# Shaping a nanobody against a MafI family immunity protein

The nanobody in this study covered a helical surface of a MafI family immunity protein, where leucines lay among small polar residues and charged side chains. All structures and binding outcomes described here were computed, and none came from an assay.

Target sequence: MMVLKIDESKLLTDMYSDEYFPNHLVDKLKSILLTACKEIESQKPKKLEELYTITCQATELINDLQGEFEESDSEIETVARDDIVSSFEYIATMYGFTNADLEELVATRDW

Starting nanobody: QVQLVESGGGLAKPGGSLRLSCVATGTFFSIIAMGWYRQAPGKDRELVAEIFLGGKTYYADSVKGRFTISRDDAKNAVYLQMSDLKSEDTAVYYCNILVVGRRGPRLSLADYWGQGTRVTVSS

Predicted complex (target, then binder):
Amino acid sequence: MMVLKIDESKLLTDMYSDEYFPNHLVDKLKSILLTACKEIESQKPKKLEELYTITCQATELINDLQGEFEESDSEIETVARDDIVSSFEYIATMYGFTNADLEELVATRDW
Amino acid sequence: QVQLVESGGGLAKPGGSLRLSCVATGTFFSIIAMGWYRQAPGKDRELVAEIFLGGKTYYADSVKGRFTISRDDAKNAVYLQMSDLKSEDTAVYYCNILVVGRRGPRLSLADYWGQGTRVTVSS
Repeated sequence: MMVLKIDESKLLTDMYSDEYFPNHLVDKLKSILLTACKEIESQKPKKLEELYTITCQATELINDLQGEFEESDSEIETVARDDIVSSFEYIATMYGFTNADLEELVATRDW
Repeated sequence: QVQLVESGGGLAKPGGSLRLSCVATGTFFSIIAMGWYRQAPGKDRELVAEIFLGGKTYYADSVKGRFTISRDDAKNAVYLQMSDLKSEDTAVYYCNILVVGRRGPRLSLADYWGQGTRVTVSS
């Protein structure tokens, strides 16, 4: 039991419900988000800048998954982009950052 | 650098049980996913079971209800409990993990594979 504050069923719900995205790849993506949650709990950021460092590191790991989506005839496109950003917003809110800038949460994305 | 050591293979009779173990050692931030693949002689390697951070599991249809995957994060270990073994389960079983590791100044994803442990099921 590694991450306790997040309801995992609220993460990436649109991607899971869309067959365009292979479930096992969406699970890898969710595991990256959960790793970010573990980092937030460990580092206990007090400023938004500290939060953005964690979420941008997670975003860079998500960038690394793009090749796997492409190999499966999928891609991180508009539905996925919106779902990932909404999931980061949920995470930020649950950890007390209700004023996070959505573009800053994913500032390092290349999708 | 990460190393995987599998154990627990061997001979079993149809209907028997075996428990495979895989322990990861080395430097990494976290283990995103852990799994078992198998390869029978003359066949392609296939996914048997996978467990993700957070506990979600997947199983190949051919092993559902008979095999159980689990992970022990304190030991960085993954286990495959195999029950009701069949001759078609005969294969070399490989542990696989997906980790977050450091590559220079940034984090990146990396896969690691074990050397394999043989399971033979025969009368």

Numbering is sequential along each chain, with no antibody scheme. Target residues are always labelled as such, and all others belong to the binder.

In the starting model, I32 of CDR1 rested on target S31. In CDR2, F52 lay against target D27 and K28, L53 covered target L34 and T35, and K56 formed a salt bridge with target D27. In CDR3, L98 met target K28, V100 met target L61, L107 met target Q57, and L109 lay across target L61, D64 and L65. Each round made one or more replacements in the parent sequence, meaning the best design up to that point.

## The hydrophobic contacts and their neighbours

Round 1 introduced I32F/L53I, which was predicted to be strongly affinity-reducing. The variant could not be placed reliably on the target. Phenylalanine may have been too bulky beside target S31, or isoleucine, which branches close to the backbone, may have fitted poorly against target L34 and T35.

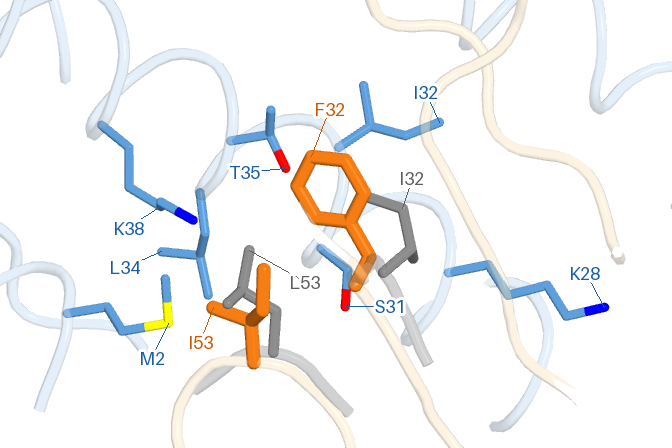
I32F/L53I laid onto the parent's pose near target S31, L34 and T35, with old side chains in gray, new ones in orange and target residues in blue. Dashes in these pictures mark polar contacts in a single prediction; some don't hold up in repeat predictions, and the text doesn't count them.

In round 2, Y58F/S108N was expected to bind worse than the parent sequence. Position 58 had no lasting contact with either ring, and position 108 only grazed target L61 and D64 before and after. The contacts did not explain the loss.

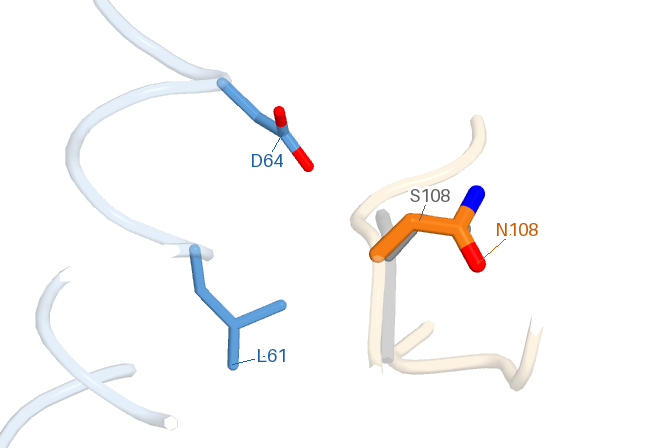
S108N beside target L61 and D64.

Once L98P was introduced in round 3, the nanobody became a weaker binder in the prediction. Proline hardly reached target K28, and L109 came away from target L61 and L65. New contacts, including a salt bridge from E50 to target K28, apparently did not compensate. Proline restricts the backbone and may have disturbed CDR3 from its base.

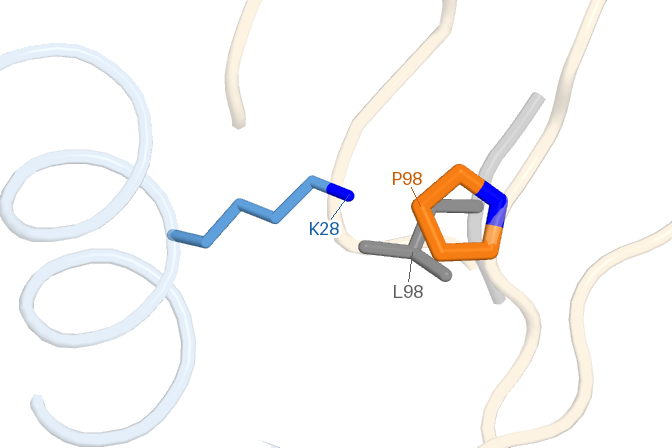
L98P beside target K28.

Round 4 tried L53I/V100L/G101P, computed to be strongly affinity-reducing. In the parent, L53 had covered target L34 and T35, and V100 had met target L61, but the variant gave no trustworthy pose. L53I was shared with round 1, although a larger residue at 100 or a rigid one at 101 could also have been responsible.

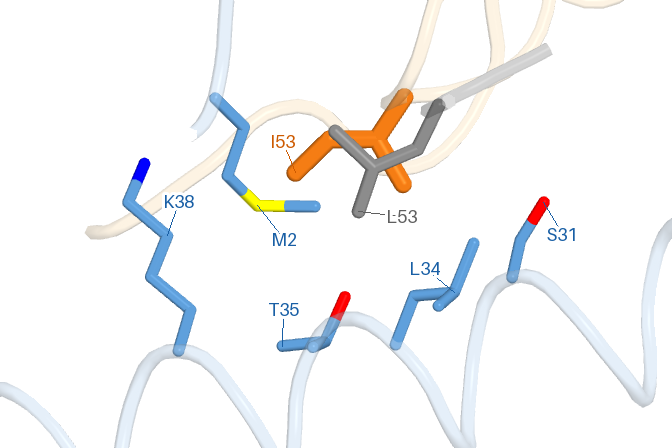
L53I near target S31, L34 and T35.

## The charged edges of the site

In round 5, S30E/L53Y was predicted to bind better than the parent sequence and was carried forward. S30 had only brushed target T35, whereas the longer, acidic E30 hydrogen-bonded to it and formed a salt bridge with target K38. Y53 held no steady contact where leucine had packed. Elsewhere, E50 engaged target H24 and K28, Y58 bonded to the backbone of target N23, and L107 left target Q57. Charge pairing was a plausible source of the gain, but this round did not separate the replacements.

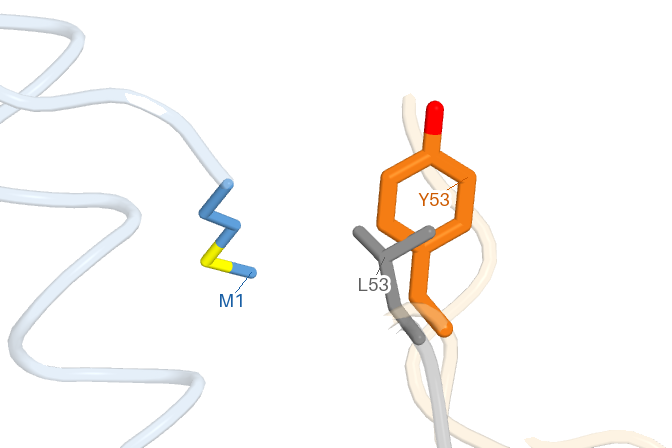
L53Y near target M1, with the old binder laid onto the new pose.

With G54S/R102D/S108R in round 6, the modelled binding became weaker. S54, like glycine, made no steady contact, and R108 gained a salt bridge with target D64. Reversing the charge at 102, however, removed a salt bridge with target E39, and that loss may have outweighed the gain.

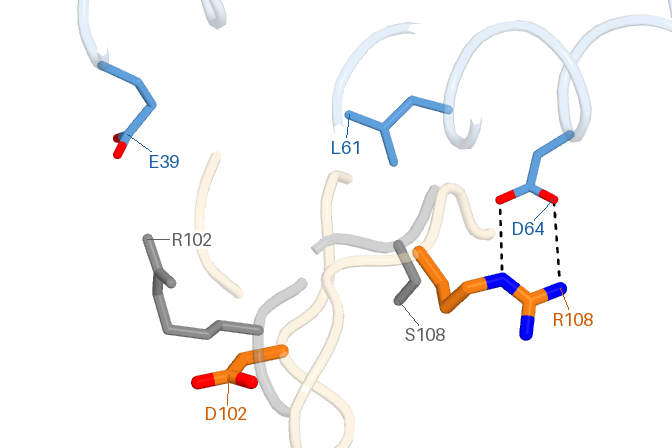
S108R and R102D with target E39, L61 and D64.

The prediction for R102Y/S108D/L109I in round 7 was a large reduction in affinity. No dependable pose emerged, so only the parent offered clues. Tyrosine could not keep the salt bridge to target E39, aspartate would bring a negative charge near target D64, and isoleucine would reshape the contact with target D64 and L65.

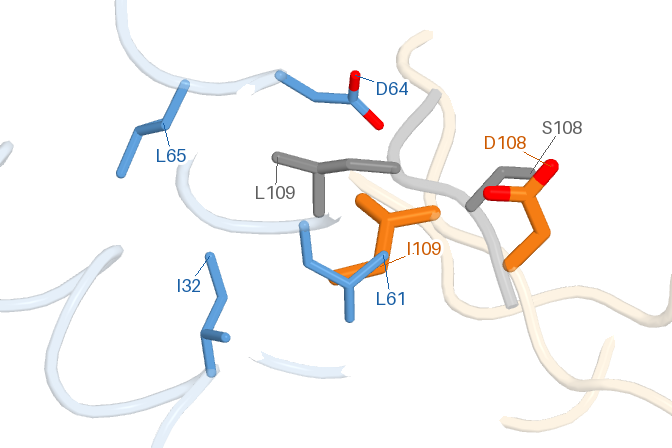
L109I and S108D laid onto the parent's pose near target L61, D64 and L65.

Against the parent sequence, F29I/E30V/E50S in round 8 was computed to bind far worse. I29 lost the faint contacts of phenylalanine. V30 still touched target T35 but could not pair with target K38, and S50 gave up the bonds to target H24 and K28. The result suggested that these target lysines favored acidic partners.

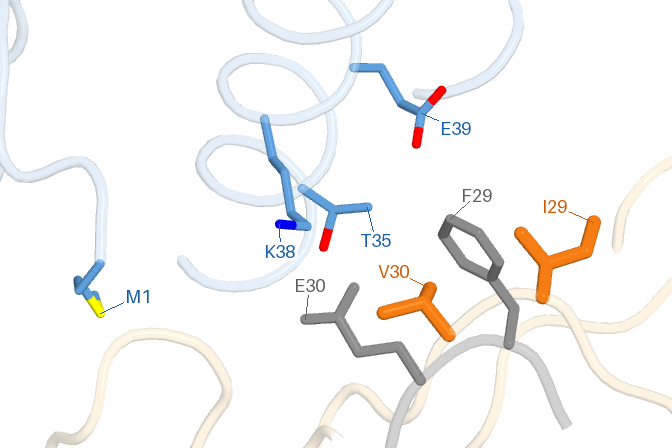
E30V and F29I near target T35, K38 and E39.

## CDR2 and the adjoining stretch of CDR3

Once K56S was introduced in round 9, the nanobody became a tighter predicted binder, and the replacement was kept. The salt bridge with target D27 disappeared, leaving only a glancing contact. Meanwhile, binder I32 settled against target I32, A33 against target K28, and Y53 against target S31, although E30 and Y58 lost hydrogen bonds. The smaller side chain may have let the loops sit closer, a benefit worth more than an ion pair.

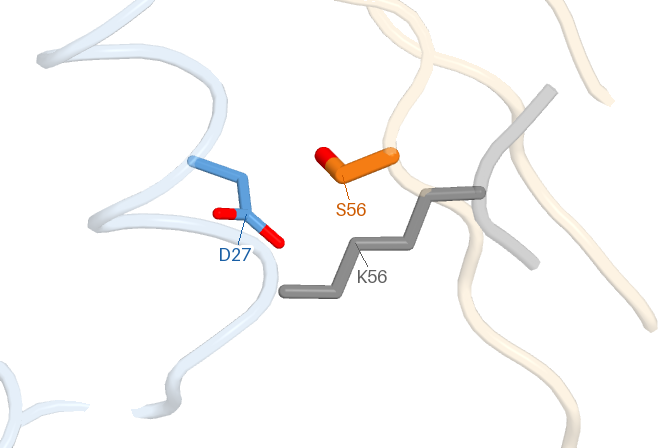
K56S beside target D27.

Round 10 tested G101V, which was predicted to be affinity-enhancing and joined the parent sequence. Neither glycine nor valine held a steady contact, so the interface offered no explanation. Reduced loop flexibility was one possibility.

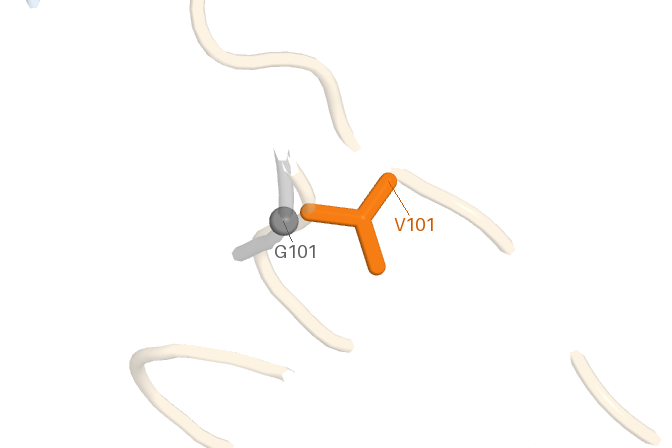
G101V, with no target residue close enough to be drawn.

In round 11, E50S/G54L/L98I was expected to bind worse than the parent sequence. Position 50 traded its salt bridge with target K28 for a hydrogen bond to target D27, L54 reached target L4, and I98 touched target D27 as well as K28. The pose shifted, and binder I32 left target K28 and I32. As in round 8, loss of E50 accompanied a decline without being isolated as its cause.

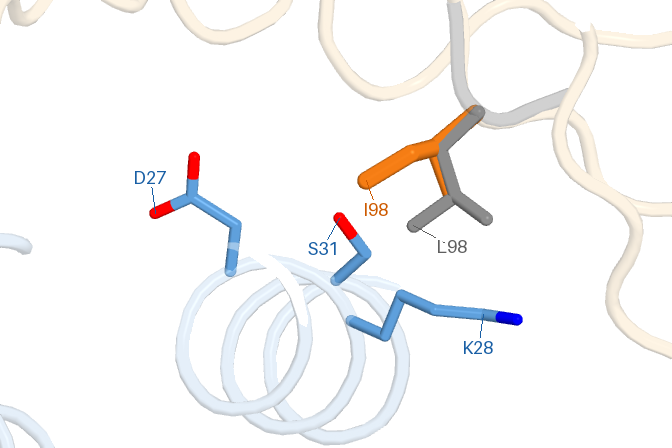
L98I near target D27, K28 and S31, with the old binder laid onto the new pose.

## The aromatic residues of CDR2

When round 12 restored the original leucine with Y53L, the modelled binding weakened. Leucine kept the backbone hydrogen bond to target S31 and still lay against target S31 and L34, but it lost target T35. I32 and A33 also came away from target K28. This single replacement showed that tyrosine was preferred in this parent, probably because its broad ring covered more of the helix.

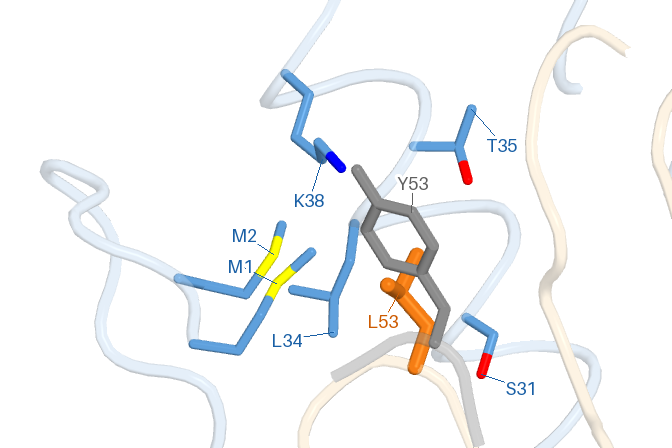
Y53L against target S31, L34 and T35.

Y58F, in round 13, was computed to be about affinity-neutral and was not adopted. Both rings rested on target H24, so the hydroxyl seemed dispensable. That cast some suspicion on S108N in round 2, though the parent had changed since then.

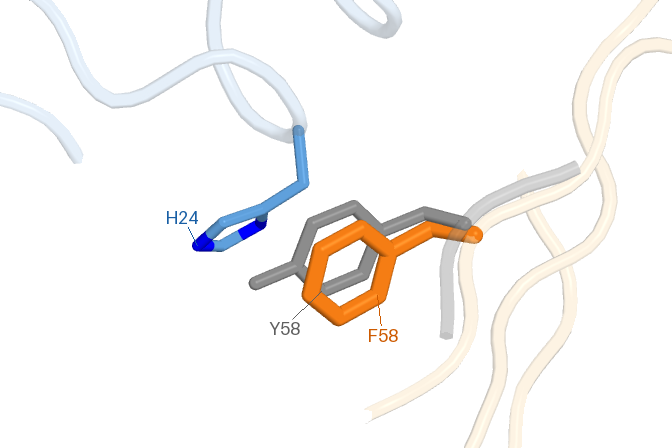
Y58F beside target H24.

Compared with the parent sequence, Y53I/S56K in round 14 was predicted to bind far worse. I53 picked up target M1 but lost target T35 and the backbone hydrogen bond to target S31. K56 regained its salt bridge with target D27 while sitting near the like charge of target K30, and I32 and A33 again left target K28. Both replacements ran against preferences seen singly in rounds 9 and 12.

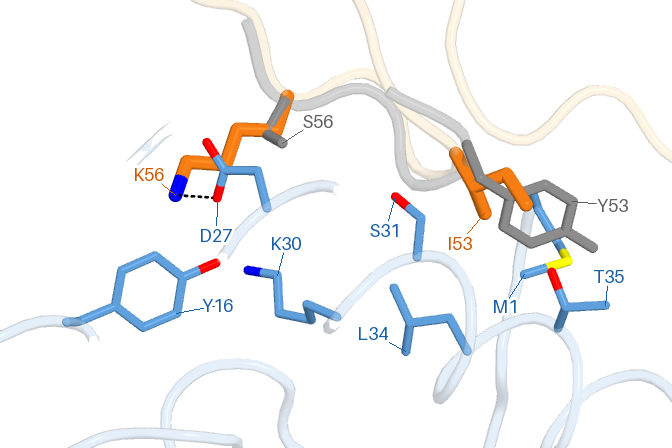
Y53I/S56K near target D27, K30, S31, L34 and T35.

With F52L/R106M in round 15, the nanobody became a much weaker binder in the model. L52 retained target D27 and K28 but no longer reached target H24, as the ring had. Uncharged M106 lost a salt bridge with target D64 and merely skimmed target E60. Either loss could have mattered.

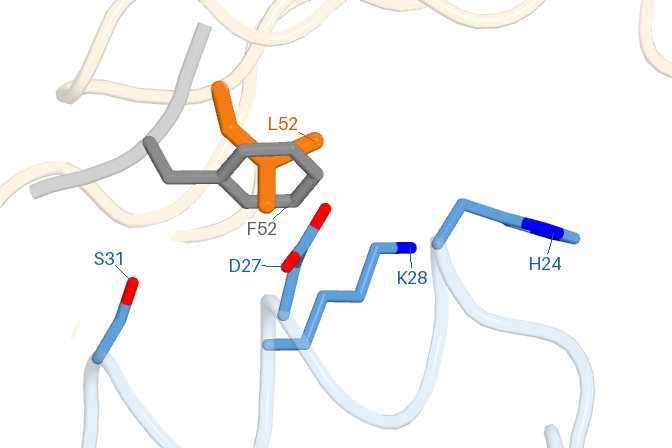
F52L near target H24, D27 and K28.

## The CDR2 turn and the acidic patch under CDR3

Round 16 brought G54P/S108N/D111E, predicted to be affinity-reducing. Light contacts became firmer, with P54 against target L34 and N108 hydrogen-bonded to target D64, while E111 stayed near the like charge of target E68. However, Y53 lost its packing against target S31 and T35, suggesting that proline had displaced its neighbour.

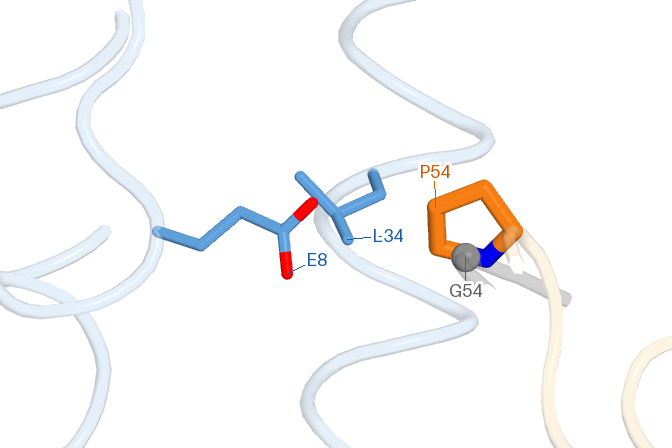
G54P near target E8 and L34.

In round 17, F29L/G54S/S108R was computed to bind better than the parent sequence and was carried forward. Position 29 had no steady contact before or after, and S54 lightly touched target E8, K30, S31 and L34. R108 lay against target D64 and took over the salt bridge from R106. Because G54S/S108R had also appeared in round 6, R102D became the likelier cause of that earlier loss, although the parents differed and F29L was new.

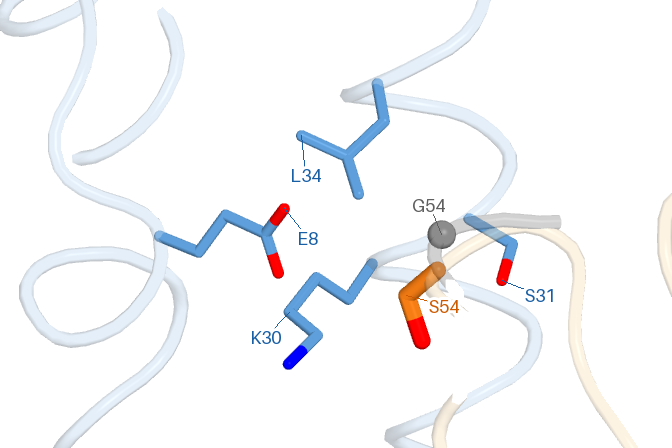
G54S among target E8, K30, S31 and L34.

Once R108G was introduced in round 18, the predicted binding was neither clearly tighter nor weaker, and the parent was retained. Glycine lost the salt bridge with target D64, but R103 formed one instead. The arginines of CDR3 seemed able to stand in for one another, so R108 could not be given sole credit for round 17.

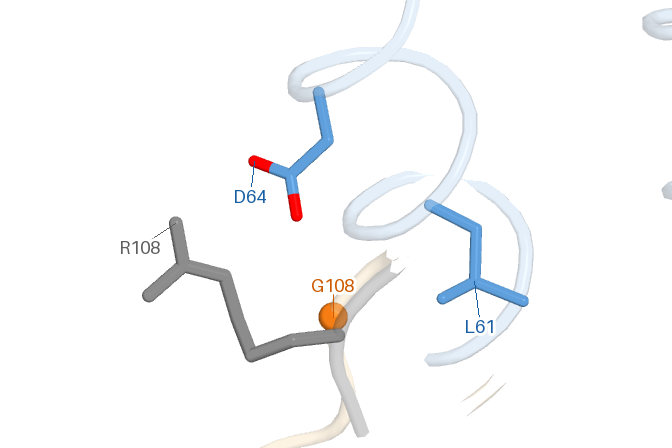
R108G beside target L61 and D64.

## The whole interface

The best design came from round 17. It carried F29L/S30E/L53Y/G54S/K56S/G101V/S108R and was predicted to bind far better than the starting nanobody, with a confidently modelled interface.

Final nanobody: QVQLVESGGGLAKPGGSLRLSCVATGTFLEIIAMGWYRQAPGKDRELVAEIFYSGSTYYADSVKGRFTISRDDAKNAVYLQMSDLKSEDTAVYYCNILVVVRRGPRLRLADYWGQGTRVTVSS

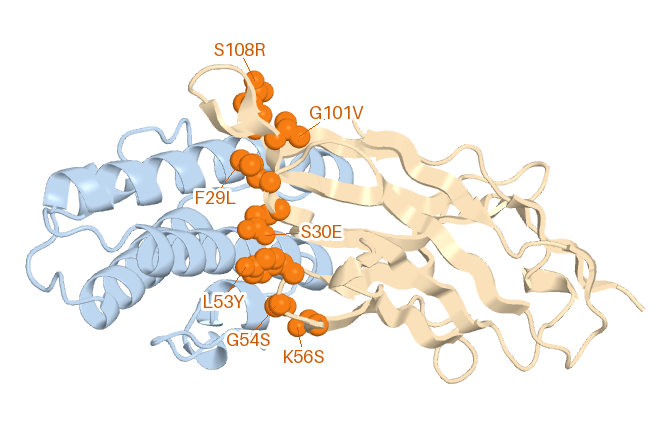
The final complex, with the target in pale blue, the binder in pale orange and side chains that differ from the start as orange spheres.

Along the target helix from H24 to K38, the predictions favored aromatic packing flanked by acids. F52 covered target H24, D27 and K28, Y53 covered target S31, L34 and T35, and either tyrosine or phenylalanine served at 58. E30 and E50 paired with target K38 and K28, respectively, while I32, A33 and L98 gathered around target K28. Serine was preferred to lysine at 56.

In CDR3, the favored designs kept aliphatic V100 and L109 on the patch formed by target L61 and L65, and had an arginine within reach of target D64, though its position could vary. Valine was preferred to glycine at 101 despite making no steady contact.

The predictions disfavored proline at 98 and leucine at 53. On the weaker evidence of combined replacements, they also argued against isoleucine at 53, proline at 54 or 101, a bulky ring at 32, loss of the ring at 52, and removal of the charges at 30, 50, 102 or 106.